# Fitting an antibody to a putative restriction endonuclease domain

The site on this putative restriction endonuclease domain-containing protein posed a mixed chemical problem. Its strands, loop and short helical stretch set acidic and basic side chains among aromatic and aliphatic ones, so an antibody Fv had to cover greasy surface while accommodating charges. Every structure and binding outcome here was computed, and none was measured.

Target: MTVPDADRPHSRLGGSEDSFPGRLTEIVEGRVMTNPVQPFHGRTIQRLWSDLEGQLPSGWAVVSDVAFPFDDDNEFCPDLAVIPAEAEDENRSAYPADLIELVVEVVSPSSVRRDYEVKPSWYASRGIANYLVVDPLKGHCVTMWNPGPDGYRGRDVLPYGADLTIDSPLGKLRLDTARLPVDPKARHRS

Starting Fv: VH: EVQLVESGGGLVQPGGSLRLSCAASGFSIFLYEIHWVRQAPGKGLEWVASIDILLSKTSYADSVKGRFTISADTSKNTAYLQMNSLRAEDTAVYYCARNRLETSRSRSDPYGDGFDYWGQGTLVTVSS VL: DIQMTQSPSSLSASVGDRVTITCRASQSISNYLAWYQQKPGKAPKLLIYSASNLESGVPSRFSGSRSGTDFTLTISSLQPEDFATYYCQQQYRYPLTFGQGTKVEIK

Numbering runs sequentially along each chain, not by an antibody convention. At the start, heavy-chain CDR-H1 and CDR-H2 lay around target Arg155 and Val157, CDR-H3 met the same strand, and the light chain faced target Pro149, Asp150 and Arg153. Each round mutated the best design so far.

## Round 1: heavy-chain L54I

Heavy-chain Leu54, in CDR-H2, rested against target Val142, Arg155 and Val157. Against the starting design, the L54I variant lost heavily on predicted affinity. It could not be placed reliably on the target. Isoleucine is just as greasy but branches nearer the backbone, so shape probably mattered here.

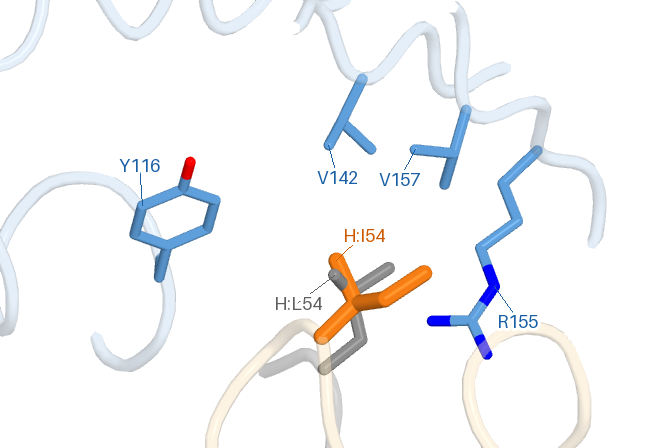
Heavy-chain L54I, with the old side chain gray, the new one orange, and target Tyr116, Val142, Arg155 and Val157 blue. Here and below, any dashes link polar atoms that lie close in one sampled model; the text counts only contacts that most of the models share.

## Round 2: heavy-chain S104R and D113S

In CDR-H3, heavy-chain Ser104 grazed target Trp145, and heavy-chain Asp113 formed a salt bridge with target Arg153. With S104R and D113S introduced, we saw tighter predicted binding, and both were carried forward. Arg104 lay against target Asp156 and made a backbone hydrogen bond to it, while Ser113 had no lasting contact. Arginine plausibly suited that acidic neighborhood, although the credit could not be divided between the mutations.

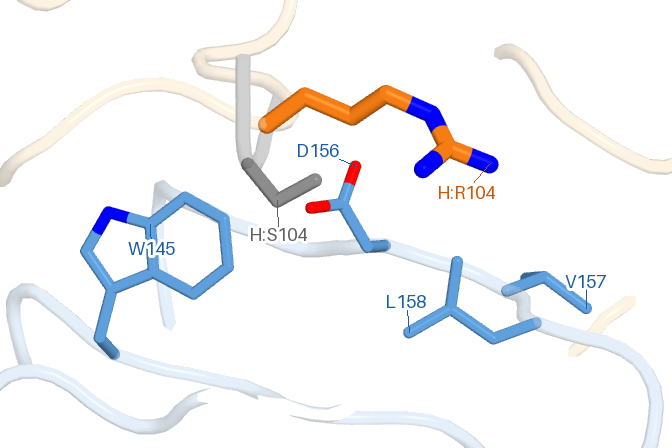
Heavy-chain S104R beside target Trp145, Asp156, Val157 and Leu158.

## Round 3: heavy-chain S56D

Heavy-chain Ser56, in CDR-H2, now only brushed target Glu117. Predicted binding strength for S56D seemed lower than for the best design so far. The aspartate sat close to Glu117, making repulsion the likely cause. Heavy-chain Glu102 also lost touch with target Trp145 and Gly154.

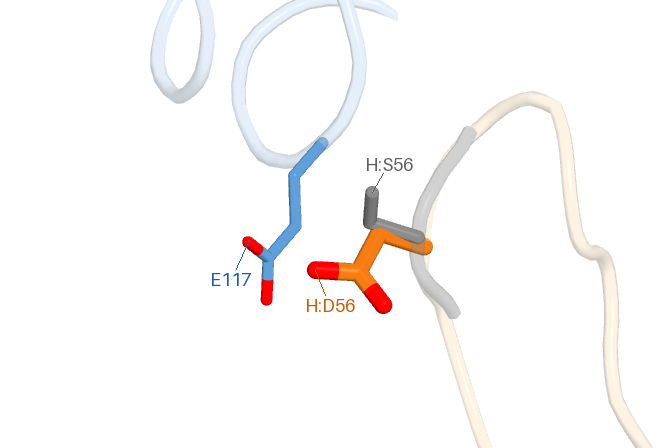
Heavy-chain S56D beside target Glu117.

## Round 4: heavy-chain L54F and S106T

Heavy-chain Leu54 nestled among target Tyr116, Val142, Arg155 and Val157, while heavy-chain Ser106, in CDR-H3, had no regular partner. The L54F and S106T variant lost badly on predicted affinity. No convincing complex emerged. A ring may have overfilled the leucine's space, consistent with round 1, but the threonine could also have contributed.

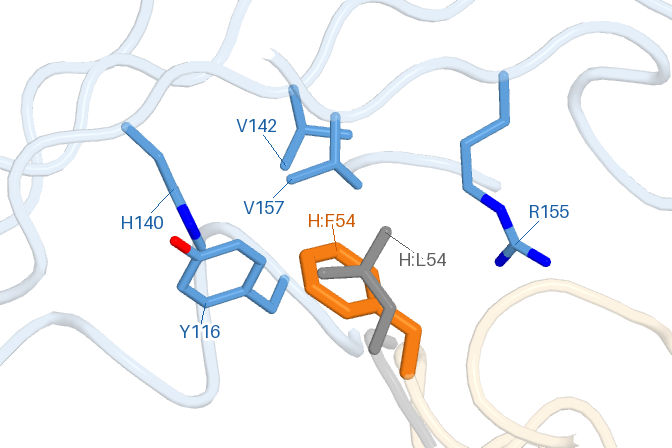
Heavy-chain L54F among target Tyr116, His140, Val142, Arg155 and Val157.

## Round 5: heavy-chain R104F and R107W

Heavy-chain Arg104 engaged target Asp156, and heavy-chain Arg107, also in CDR-H3, hydrogen-bonded to target Asn130 and leaned on Trp145. Introducing R104F and R107W gave looser predicted binding. Phe104 only skimmed Trp145, while Trp107 covered target Asp167, Ser168 and Pro169 and bonded to the Ser168 backbone. Heavy-chain Arg105 took up a salt bridge with Asp156. These new contacts apparently did not repay the removal of the arginines from an acidic region.

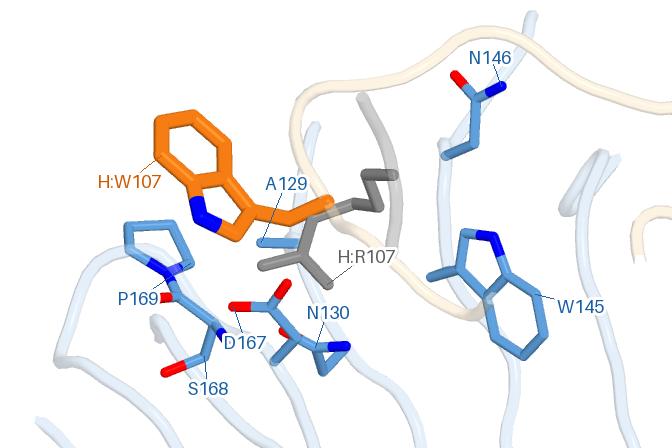
Heavy-chain R107W near target Asn130, Trp145, Asp167, Ser168 and Pro169.

## Round 6: light-chain Y32D

Light-chain Tyr32, in CDR-L1, hydrogen-bonded to target Asn146 and lay against Arg153. Binding for Y32D was predicted to be weaker than for the best design so far. The aspartate did form a salt bridge with Arg153, but an ion pair that costs desolvation was probably a poor exchange for a broad aromatic face.

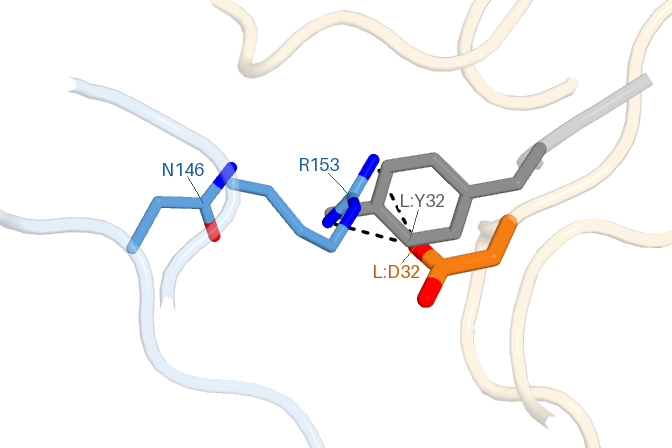
Light-chain Y32D beside target Asn146 and Arg153.

## Round 7: heavy-chain R104G

Heavy-chain Arg104 met target Asp156 through both close packing and a backbone hydrogen bond. The R104G variant lost by a wide margin on predicted affinity. Glycine kept the bond but not the packing, and heavy-chain Glu102 and Leu54 let go of target Trp145 and Val157, respectively. The side chain therefore seemed important, whether for its own contacts or for restraining the loop.

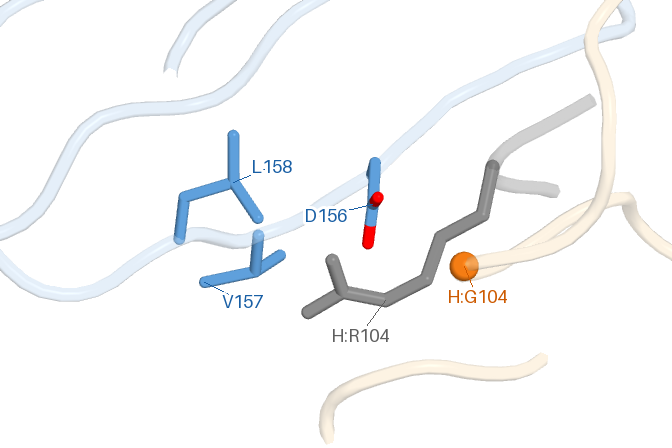
Heavy-chain R104G beside target Asp156, Val157 and Leu158.

## Round 8: heavy-chain E102M

Heavy-chain Glu102, in CDR-H3, touched target Trp145 and Gly154, hydrogen-bonded to Trp145, and paired backbone to backbone with Arg155. With E102M, the modelled binding loosened. Methionine made only glancing contact with target Arg153 and Arg155, and the backbone pairing disappeared. The carboxylate may have been holding the main chain in register.

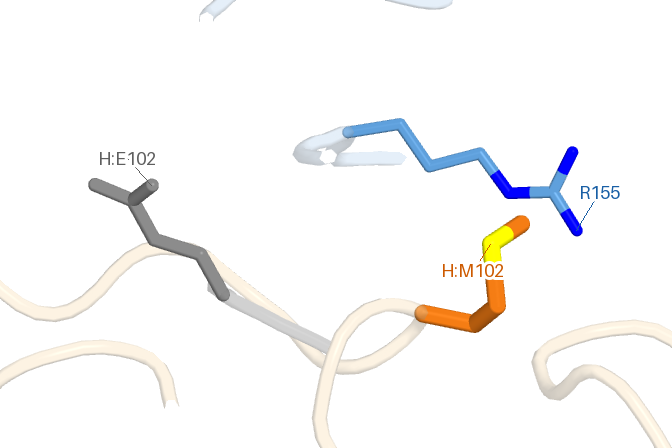
Heavy-chain E102M near target Arg155, with the old binder superimposed on the new pose.

## Round 9: heavy-chain S106H and light-chain Y92L

Heavy-chain Ser106 had no persistent contact, whereas light-chain Tyr92, in CDR-L3, rested on target Pro149 and made a backbone hydrogen bond to Arg153. Predicted binding strength with S106H and Y92L fell far below that of the best design so far. His106 just reached target Asp167 and Lys172, and Leu92 kept Pro149 but dropped the bond. Heavy-chain Leu54 and Glu102 also shed contacts, suggesting a wider shift that either mutation could have caused.

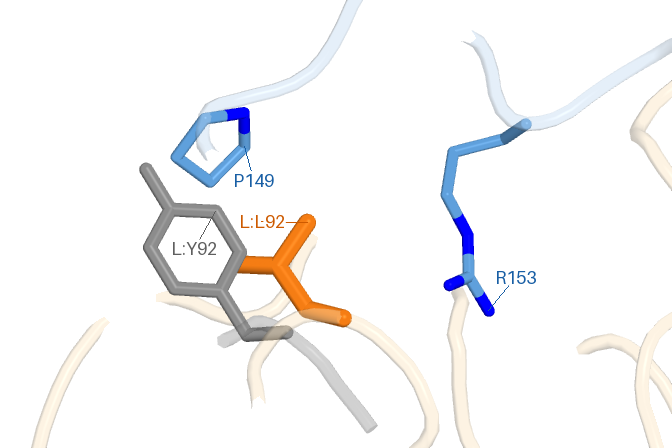
Light-chain Y92L beside target Pro149 and Arg153.

## Round 10: heavy-chain K57A and S106R

Heavy-chain Lys57, in CDR-H2, lightly touched target Glu117 and Ser121, and heavy-chain Ser106 remained unengaged. The K57A and S106R variant lost heavily on predicted affinity. Its position on the target was uncertain. Such sparse contacts did not explain the loss, though removing a positive charge near Glu117 or altering the CDR-H3 conformation might have.

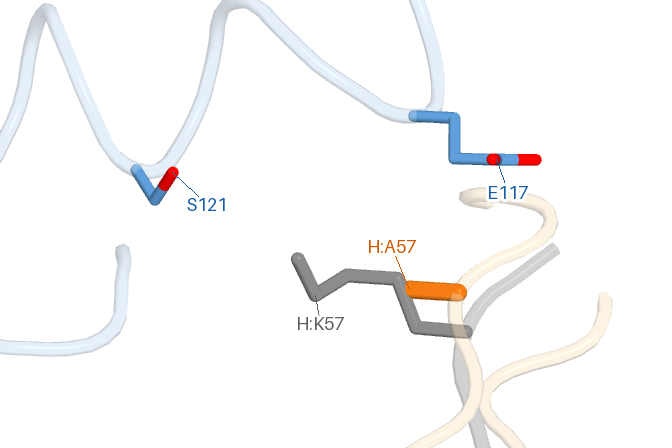
Heavy-chain K57A beside target Glu117 and Ser121.

## Round 11: heavy-chain L55A and S56G

In CDR-H2, heavy-chain Leu55 sat against target Tyr116 and Met144, while heavy-chain Ser56 skirted Glu117. Introducing L55A and S56G gave much looser predicted binding. No dependable binding mode was found. Alanine would remove hydrophobic bulk and glycine could slacken the loop, and this round could not separate those effects.

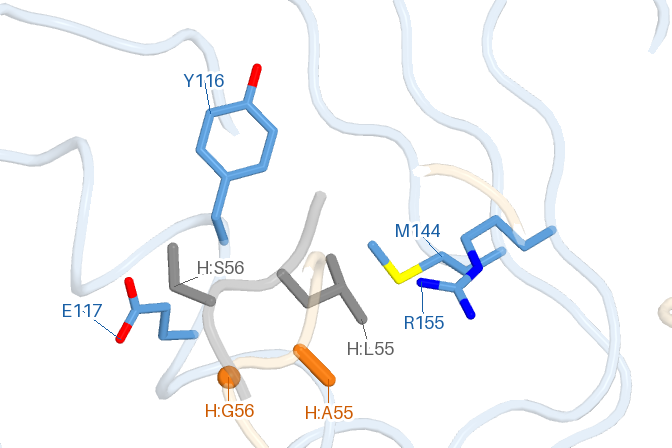
Heavy-chain L55A and S56G near target Tyr116, Glu117, Met144 and Arg155.

## Round 12: heavy-chain R104K and R107E

Heavy-chain Arg104 held target Asp156, and heavy-chain Arg107 contacted target Asn130 and Trp145. Binding with R104K and R107E was predicted to be weaker than for the best design so far. Lys104 only brushed Trp145 and Asp156, Glu107 found no stable partner, and heavy-chain Arg105 stepped in at target Asn130, Thr143 and Trp145. Lysine may have been an imperfect substitute for arginine, or the acid unwelcome near the target's aspartates.

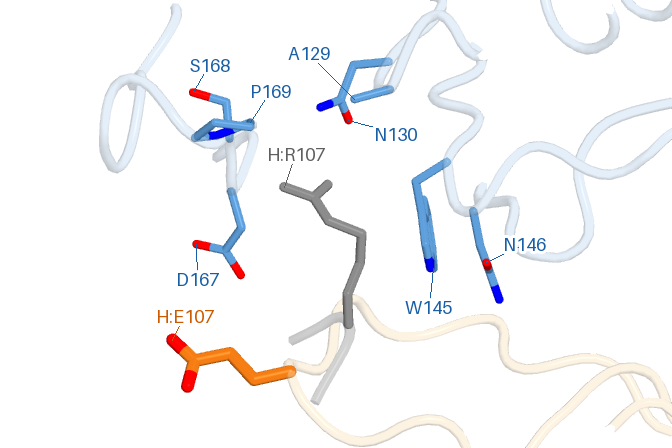
Heavy-chain R107E near target Asn130, Trp145, Asn146 and Asp167.

## Round 13: heavy-chain D52E

Heavy-chain Asp52, in CDR-H2, formed a salt bridge with target Arg155. The D52E variant lost by a large margin on predicted affinity. The complex could not be modelled with confidence. Since the charge was unchanged, the extra methylene probably misplaced the carboxylate or crowded its neighbors.

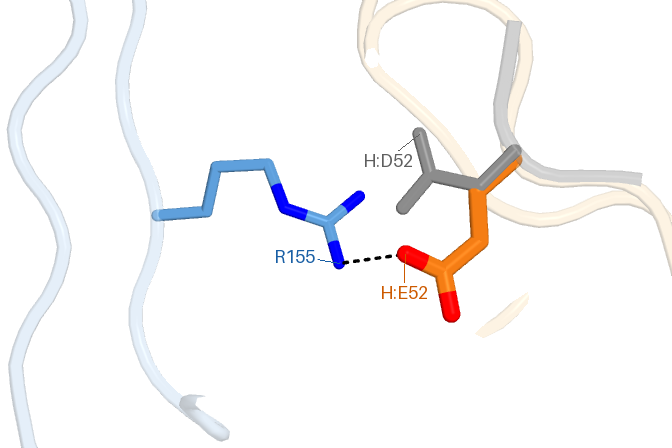
Heavy-chain D52E beside target Arg155.

## Round 14: heavy-chain E102Y

Heavy-chain Glu102 tied CDR-H3 to target Trp145, Gly154 and the Arg155 backbone. With E102Y, predicted binding became far looser. Tyrosine made only marginal contact with Trp145 and Arg155, and the hydrogen bonds were gone. As with methionine, a neutral replacement seemed unable to anchor the loop, and the rigid ring may have fitted even less well.

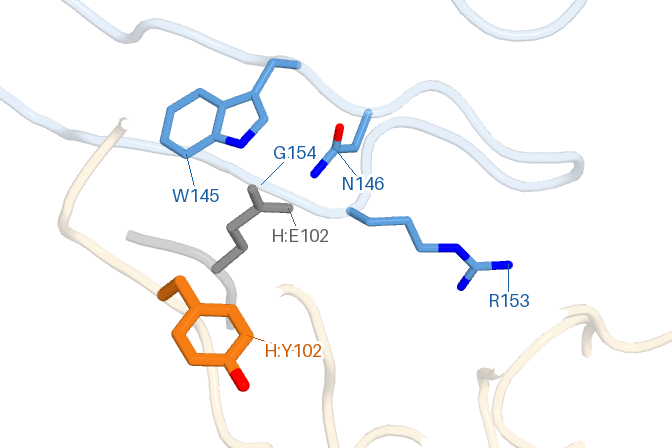
Heavy-chain E102Y among target Trp145, Asn146, Arg153 and Gly154.

## Round 15: light-chain Y32W

Light-chain Tyr32 offered a hydrogen bond to target Asn146 and its ring to Arg153. Predicted binding strength for Y32W was higher than for the best design so far, and the mutation was kept. Tryptophan spread across target Asn146, Pro147, Gly148 and Arg153, although the Asn146 bond was lost, as was the one between light-chain Tyr92 and Arg153. Together with round 6, this suggested that aromatic coverage mattered more here than polar pairing.

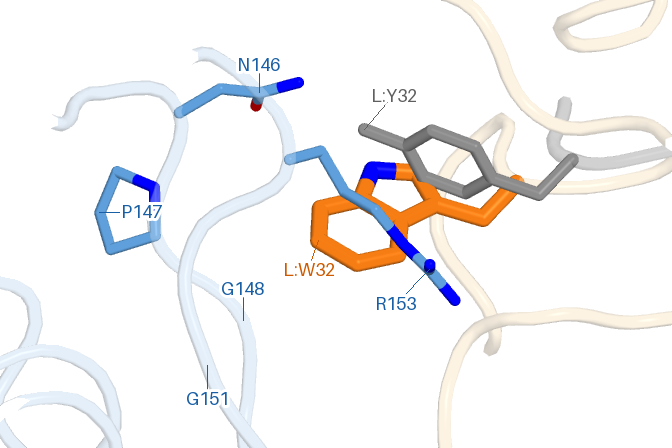
Light-chain Y32W near target Asn146, Pro147, Gly148, Gly151 and Arg153.

## Round 16: heavy-chain L101F

Heavy-chain Leu101, in CDR-H3, leaned against target Arg155. The L101F variant won on predicted affinity and became the best design so far. Phenylalanine kept the same partner, perhaps offering arginine a better face for stacking. Heavy-chain Leu54 and Leu55 gained contact with target Tyr116 and Arg155, respectively, while heavy-chain Leu31 and light-chain Gln91 gave up backbone hydrogen bonds.

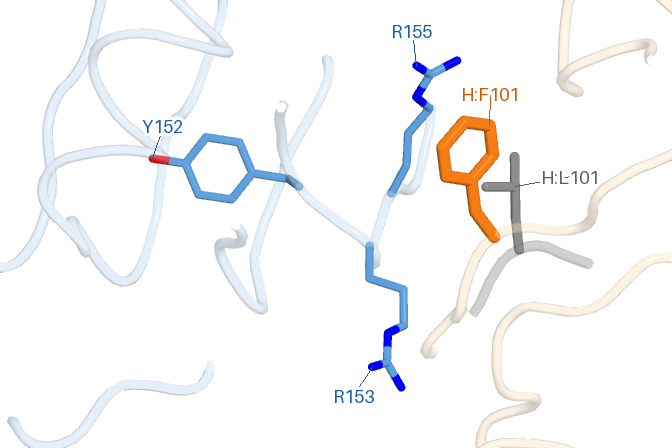
Heavy-chain L101F beside target Tyr152, Arg153 and Arg155.

## Round 17: heavy-chain L55E and F101L

Heavy-chain Leu55 now lay among target Tyr116, Pro120 and Arg155, and heavy-chain Phe101 also contacted Arg155. Introducing L55E and F101L gave much looser predicted binding. The Fv had no credible placement. Because F101L merely restored the round 15 design, which had docked, the glutamate was the likely cause, putting charge into a largely hydrophobic patch.

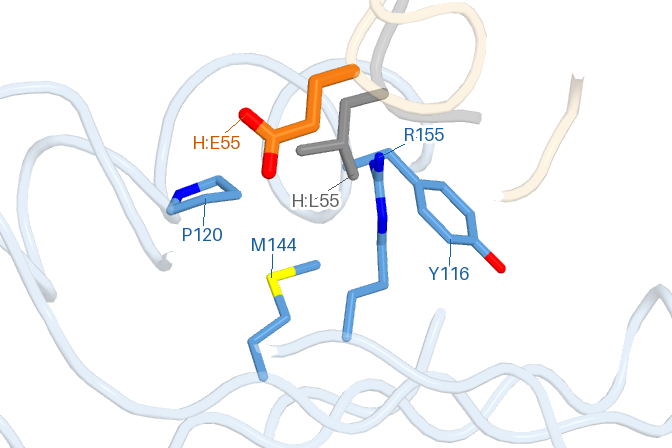
Heavy-chain L55E among target Tyr116, Pro120, Met144 and Arg155.

## The final design

The best design overall came from round 16 and carried heavy-chain L101F, S104R and D113S with light-chain Y32W. Its interface was modelled with confidence, and its predicted binding was far stronger than at the start.

Final Fv: VH: EVQLVESGGGLVQPGGSLRLSCAASGFSIFLYEIHWVRQAPGKGLEWVASIDILLSKTSYADSVKGRFTISADTSKNTAYLQMNSLRAEDTAVYYCARNRFETRRSRSDPYGSGFDYWGQGTLVTVSS VL: DIQMTQSPSSLSASVGDRVTITCRASQSISNWLAWYQQKPGKAPKLLIYSASNLESGVPSRFSGSRSGTDFTLTISSLQPEDFATYYCQQQYRYPLTFGQGTKVEIK

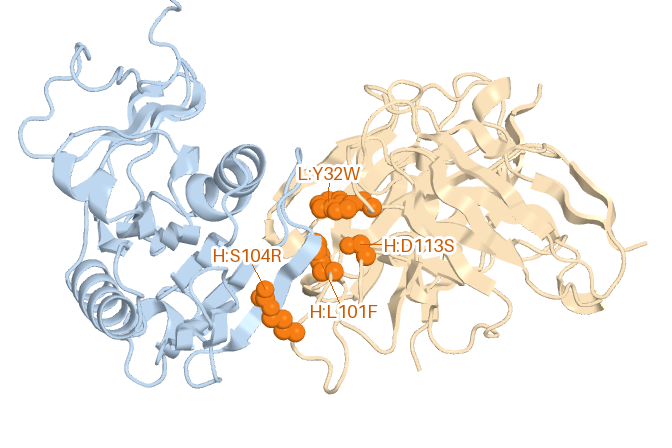
The final complex, with the target pale blue, the binder pale orange and side chains that differ from the start as orange spheres.

## What this target wants

The predictions favored a closely fitted surround for target Arg155: a short acid at heavy-chain 52, an aromatic ring at 101, and leucines at 54 and 55 that also reached target Tyr116. Along CDR-H3, they favored glutamate at heavy-chain 102, hydrogen-bonded to target Trp145 and Asn146 and paired with the strand backbone. They also favored arginine at heavy-chain 104, which in the final model contacted target Trp145 and Asp156 and formed a salt bridge with Asp167. At light-chain 32, a large aromatic best covered the target loop beside Arg153.

The predictions disfavored acids at heavy-chain 55 and 56, neutral replacements at 102, glycine at 104, and trading the light-chain 32 ring for a salt bridge. Even conservative mutations at heavy-chain 52 and 54 were costly. Heavy-chain 57, 106, 107 and 113 and light-chain 92 changed only alongside other positions, so their individual preferences remained unresolved.